Biochemist: The target is an anti-sigma factor antagonist from Bacillaceae: MIHFSTKEENERLEVTFEGDLDIDSTEVIGEQLLPLMGKYKSVLINFEQVPFVDSSGIGLLLDMVQTLGEAGTDVTISHVQKDVQDVFELLQIPDILGEGVVI

The starting minibinder is: NKKRRSIRLSPAQKEILDKRADKLFELVEKKDPEIFDKYISSAETLIEELKESDDPEVLEKAKELEKAWNEATSKEEKVRVFLRLLFLYFAAKR

Predicted starting complex, target first:
């Protein structure tokens, strides 16, 4: 399950994820975090404390980024650990999300 | 042990994962349809790796997913099976 903390700076939100981005993260992301992030022009999501993702968690992340982008919120993802980068590569996540999203 | 993850999906979790697979396919087709070909190659590799598992439960699930992979007739169905293969792979890897 994922947890998050936030830090607001002007019109930007910094989100730090902690824990596993998995199928149990659905409610946290969809009901708690997504409505909050939509209030900002840009959101940075820090993955430094995310040691594990599964395919359901990746799908949740993609849906979140797409939904925010359609609403005019720019999302970037930073500090992705090596094991999680391997998952991103298997699913071609940087290509799907577009240039400059995964940094 | 919090490092061990269930390799089982409840019916509700399967529905969630399938819905996310359908969304993923939609994004792939919009962004770059060639990504689907990479998913095909990845799925075939995952099947072979999972079939080498020492865990009988993982091996049984891998054979079920291989059958579903071979029986899938549309790109949407293949992406659904691919996400289930990935779920099994990462749950089993720890």
């Amino acid at each position: 399950m994922i947890h998050f903390s936030t830090k607001e700076e002007n019109e930007r939100l910094e989100v730090t994820f902690e824990g596993d981005l998995d199928i149990d993260s659905t409610e946290v992301i969809g009901e708690q975090l997504l409505p909050l992030m939509g209030k900002y022009k840009s959101v940075l999501i820090n993955f430094e404390q995310v040691p594990f993702v599964d395919s359901s968690g990746i799908g949740l992340l993609l849906d979140m980024v797409q939904t925010l982008g359609e609403a005019g919120t720019d999302v970037t993802i930073s500090h992705v650990q090596k094991d999680v980068q391997d998952v991103f590569e298997l699913l071609q996540i940087p290509d799907i999300l577009g240039e400059g999203v995964v940094i | 042990n919090k490092k061990r993850r269930s390799i089982r999906l409840s019916p509700a979790q399967k529905e969630i994962l399938d819905k996310r697979a359908d969304k993923l396919f939609e994004l792939v087709e919009k962004k770059d349809p060639e990504i689907f070909d990479k998913y095909i190659s990845s799925a075939e590799t995952l099947i072979e790796e999972l079939k080498e598992s020492d865990d009988p439960e993982v091996l049984e699930k891998a054979k079920e997913l291989e059958k579903a992979w071979n029986e899938a007739t549309s790109k949407e169905e293949k992406v659904r099976v691919f996400l289930r293969l990935l779920f099994l792979y990462f749950a089993a890897k720890r």

Structural biologist: Every verdict on binding here, like every structure, comes from prediction rather than measurement.

Biochemist: The first step changes binder Tyr39 to Leu. What happens?

Structural biologist: Tyr39, in helix 2, rests against target Leu91 and Gln92 and hydrogen-bonds to the Leu91 backbone. The substitution is expected to reduce affinity. The variant cannot be placed reliably, but leucine lacks the tyrosine's reach and hydroxyl, which may matter.

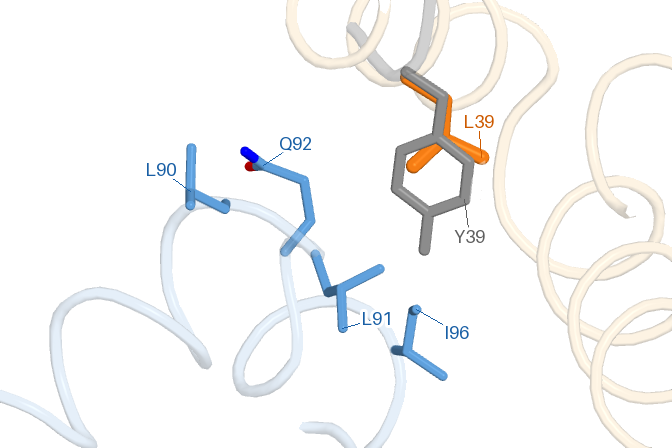
Tyr39 to Leu, with the old side chain gray, the new one orange, and target Leu90, Leu91, Gln92 and Ile96 blue. These views use one predicted model apiece and draw its polar contacts as dashes; the text goes by what most predictions agree on, which may be fewer bonds.

Biochemist: What about Arg5 to Leu with Leu83 to Arg?

Structural biologist: Loop residue Arg5 forms a salt bridge with target Asp20 and touches Phe52; Leu83, in helix 4, meets target Ser55. Expected affinity falls sharply. Without a dependable pose, neither substitution can be singled out.

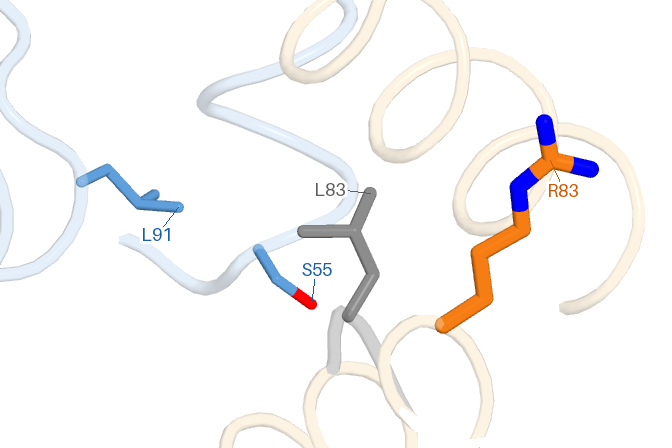
Leu83 to Arg, with target Ser55 and Leu91.

Biochemist: And Leu9 to Ile with Leu86 to Lys?

Structural biologist: Leu9 has no stable target contact, while Leu86 lies against target Ser55, Leu90 and Leu91. The pair is expected to reduce affinity greatly. The pose is uncertain, though a charge beside those leucines is a plausible cost.

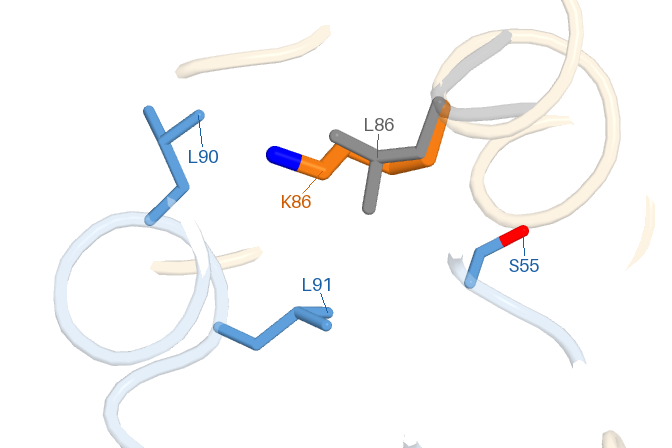
Leu86 to Lys, with target Ser55, Leu90 and Leu91.

Biochemist: How does Lys31 to Trp fare?

Structural biologist: Lys31, in helix 1, touches target Asp95. A large reduction in affinity is expected. No trustworthy pose emerges; a bulky ring may suit this acidic neighbor less than a flexible, positive chain.

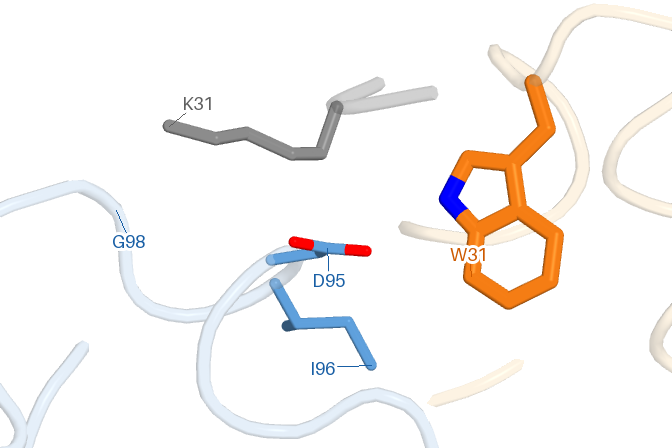
Lys31 to Trp, with target Asp95, Ile96 and Gly98.

Biochemist: What of Arg20 to Leu with Phe87 to Asn?

Structural biologist: Arg20, in helix 1, hydrogen-bonds to target Thr26 and Ser56 and lies over Gly59 and Leu60. Phe87, in helix 4, touches target Asp54. Together the substitutions are expected to enhance affinity, and this variant replaces the start as the running best. Leu20 grazes target Ser55, Ile58, Gly59 and Leu62, Asn87 brushes Ser55, and binder Ile16 gains contact with Ser56 and Gly59. Leucine may suit that largely nonpolar patch, but either substitution could be responsible.

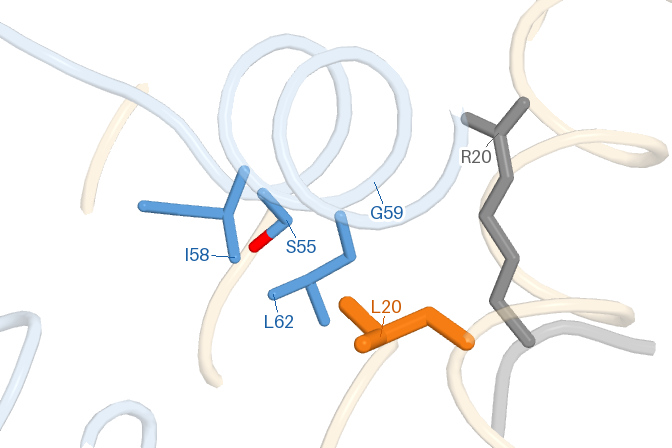
Arg20 to Leu, with target Ser55, Ile58, Gly59 and Leu62.

Biochemist: From there, what does Arg94 to Asn do?

Structural biologist: The terminal Arg94 pairs with target Asp20 and leans on Phe52. Predicted affinity is essentially unchanged, and arginine stays. Asn94 only skims Phe52, so the salt bridge seems dispensable.

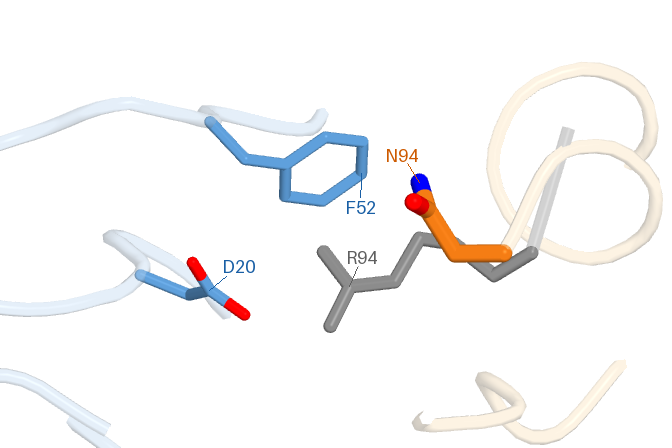
Arg94 to Asn, with target Asp20 and Phe52.

Biochemist: And Ala91 to Val?

Structural biologist: Ala91, in helix 4, makes no lasting contact with the target. Affinity is expected to hold about level, so the running best stands. Valine finds no partner either, which probably explains the tolerance.

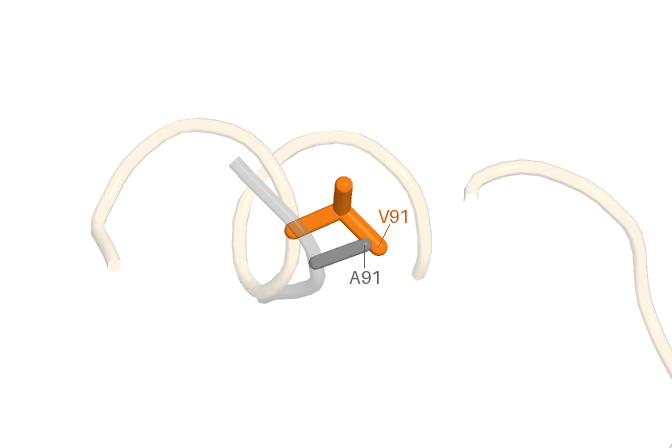
Ala91 to Val, with no target residue close enough to draw.

Biochemist: What about Leu9 to Pro with Phe36 to Val?

Structural biologist: Neither loop residue Leu9 nor Phe36, in helix 2, consistently touches the target. This step is expected to reduce affinity. The replacements make no steady contact either, but binder Tyr39 loses target Gln92, and binder Phe82 and Leu86 lose target Leu90. The binder's own shape may be disturbed.

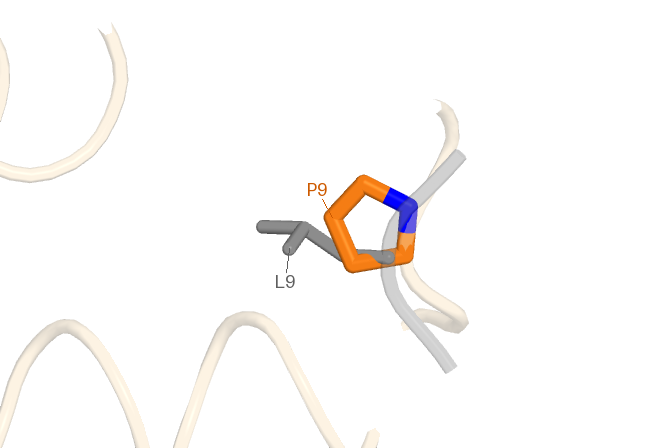
Leu9 to Pro, with no target residue near enough to show.

Biochemist: How about Lys38 to His with Asn87 to Trp?

Structural biologist: Lys38, in helix 2, just reaches target Gln92, as Asn87 does Ser55. Reduced affinity is predicted. His38 hydrogen-bonds to target Gln92 and the Glu89 backbone, and Trp87 grazes target Asp54. Contacts lost elsewhere, including binder Ile16 with target Gly59, may offset the new bonds.

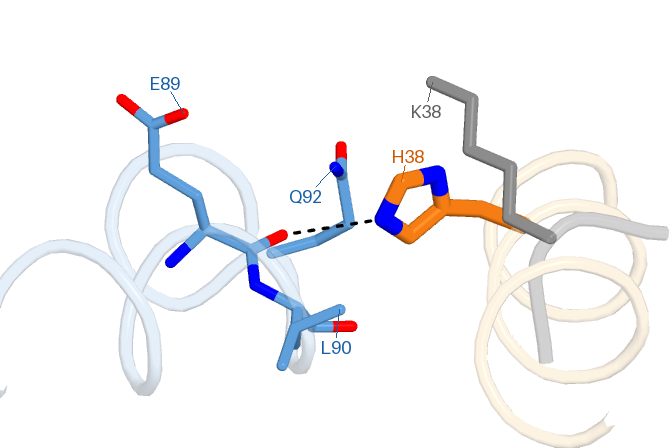
Lys38 to His, with target Glu89, Leu90 and Gln92.

Biochemist: What does Ile16 to Glu do?

Structural biologist: Ile16, in helix 1, sits against target Ser56, Gly59 and Leu60. The substitution is expected to enhance affinity greatly and joins the running best. Glu16 hydrogen-bonds to target Ser56 and touches Ile23. The binder shifts, settling its Leu20 onto target Ser55 and Ile58, while its Arg5 hydrogen-bonds to the target's Val53 backbone. A carboxylate can accept a hydrogen bond where isoleucine's side chain cannot, which may favor this new seating.

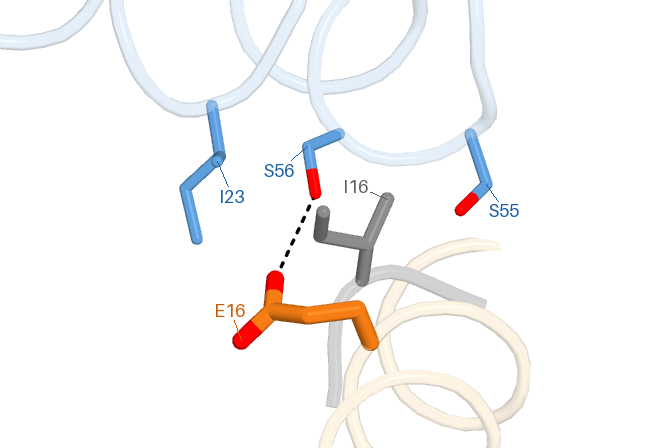
Ile16 to Glu, with target Ile23, Ser55 and Ser56.

Biochemist: And Leu83 to Phe with Phe90 to Leu?

Structural biologist: In helix 4, Leu83 now touches target Leu91, and Phe90 covers target Asp86, Val87 and Leu90. Expected affinity drops. The pose moves, putting Phe83 against target Ser55 and the new leucine against target Phe52, Asp54 and Val87. That rearrangement may be the cost, though the two effects cannot be separated.

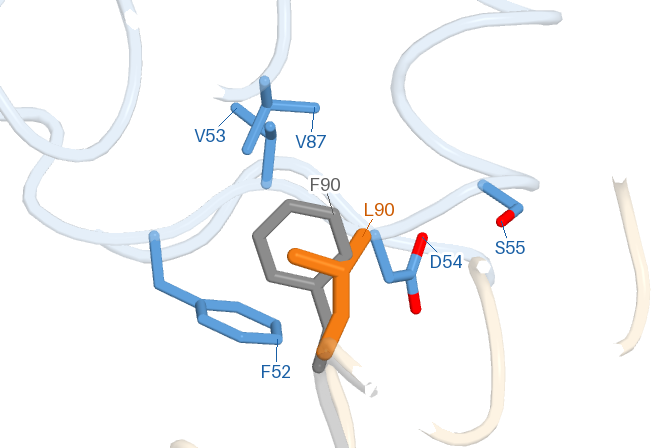
Phe90 to Leu, with target residues including Phe52, Asp54 and Val87.

Biochemist: What of Gln13 to Glu with Ala91 to Val?

Structural biologist: Neither Gln13, in helix 1, nor Ala91 holds a target contact now. The pair is expected to reduce affinity sharply. The new residues also lack partners, while binder Arg5 trades target Phe52 and Val53 for Asp54. Valine's earlier neutrality casts suspicion on the added charge, but that involves a different background, and direct contacts offer no explanation.

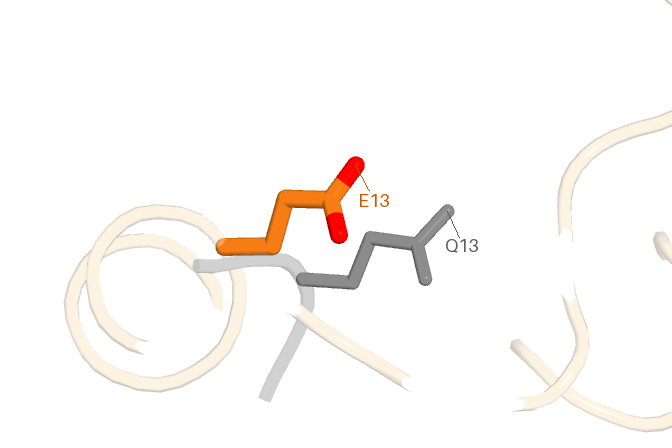
Gln13 to Glu, with no target residue within drawing range.

Biochemist: How do Leu24 to Val and Phe90 to Tyr fare?

Structural biologist: Leu24, in helix 1, lightly touches target Leu62, Leu91, Ile93 and Ile96; Phe90 covers target Asp86, Val87 and Leu90. The prediction is a steep reduction in affinity. Val24 skims only Leu62 and Ile96, Tyr90 keeps only Val87 and Leu90, and binder Lys93 loses its salt bridge to Asp86. A shorter side chain, an added hydroxyl, or both may spoil the fit.

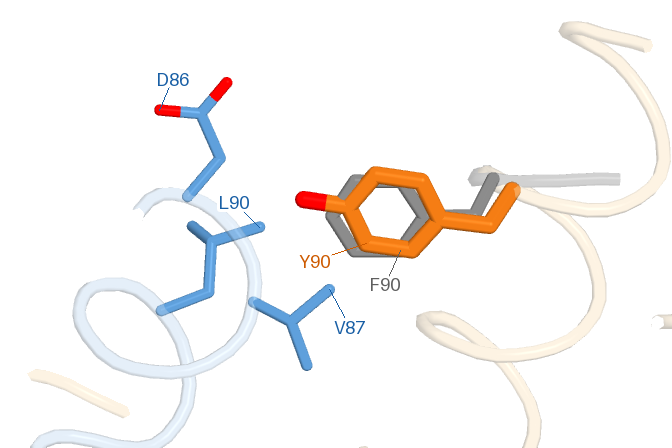
Phe90 to Tyr, with target Asp86, Val87 and Leu90.

Biochemist: What about Leu20 to Asp with Leu83 to Phe?

Structural biologist: Leu20 rests on target Ser55 and Ile58, and Leu83 on target Leu91. These substitutions are expected to reduce affinity. The aspartate hydrogen-bonds to target Ser56, Phe83 touches Ser55 and Leu91, and binder Lys23 loses target Leu62 and Asp63. Giving up nonpolar packing may hurt, though Phe83 could contribute.

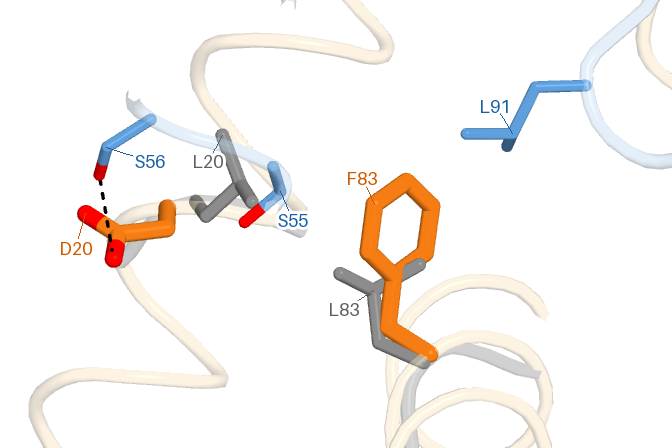
Leu20 to Asp and Leu83 to Phe, with target Ser55, Ser56 and Leu91.

Biochemist: And Phe90 to Leu with Ala91 to Val?

Structural biologist: Phe90 still spans target Asp86, Val87 and Leu90, and Ala91 has no partner. Lower affinity is expected. The leucine reaches only target Phe52, and valine stays unengaged. Since valine alone appears neutral in an earlier design, losing the ring is the likelier cause.

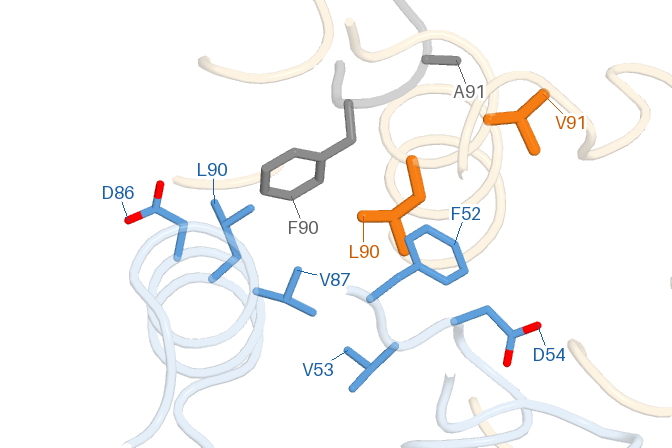
Phe90 to Leu and Ala91 to Val, with target residues including Phe52, Asp86, Val87 and Leu90.

Biochemist: What does Lys38 to His do alone?

Structural biologist: Lys38 now lies against target Gln92 and forms a salt bridge with Asp95. Histidine is expected to reduce affinity greatly. It again hydrogen-bonds to target Gln92 and the Glu89 backbone, but the bridge disappears, as does that between binder Lys93 and target Asp86. Hydrogen bonds from a mostly neutral ring apparently fail to compensate.

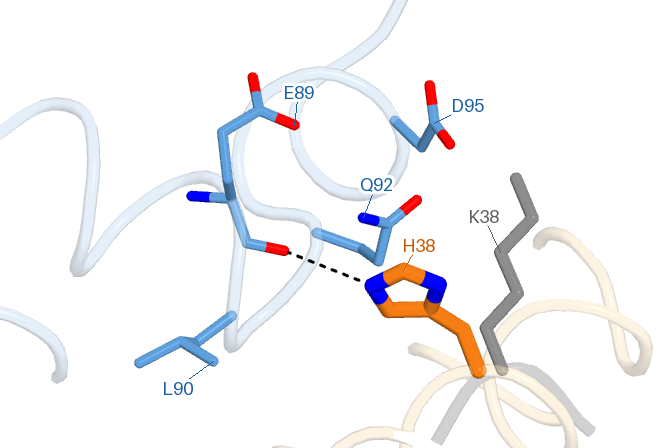
Lys38 to His, with target Glu89, Leu90, Gln92 and Asp95.

Biochemist: Which design is best overall?

Structural biologist: The one carrying Ile16 to Glu, Arg20 to Leu and Phe87 to Asn, a combination expected to enhance affinity greatly over the start, with a confidently predicted interface: NKKRRSIRLSPAQKEELDKLADKLFELVEKKDPEIFDKYISSAETLIEELKESDDPEVLEKAKELEKAWNEATSKEEKVRVFLRLLNLYFAAKR

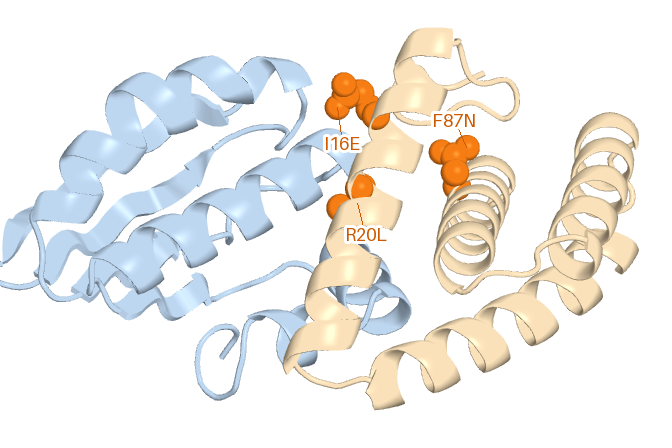
The final complex, with the target pale blue, the binder pale orange and the substituted side chains as orange spheres.

Biochemist: So what does this target want from a binder?

Structural biologist: The predictions favor nonpolar packing bordered by polar partners. In binder helix 1, that means a hydrogen-bond acceptor, Glu16, for target Ser56, and aliphatic side chains: Leu20 for target Ile58, and Leu27 and Val28 for target Ile96. Binder Tyr39, Leu83, Leu86 and Phe90 cover the patch formed by target Val87, Leu90 and Leu91, with aromatic rings apparently preferred at 39 and 90. Around these, binder Arg4, Lys23, Lys38 and Lys93 offer positive charges to target Asp20, Asp63, Asp95 and Asp86, respectively.

On the binder, the predictions disfavor leucine at 39, tryptophan at 31 and histidine at 38. Less certainly, because the evidence comes from paired substitutions, they also disfavor positive charge at 83 or 86, phenylalanine at 83, acids at 13 or 20, and replacing Phe90 with leucine or tyrosine.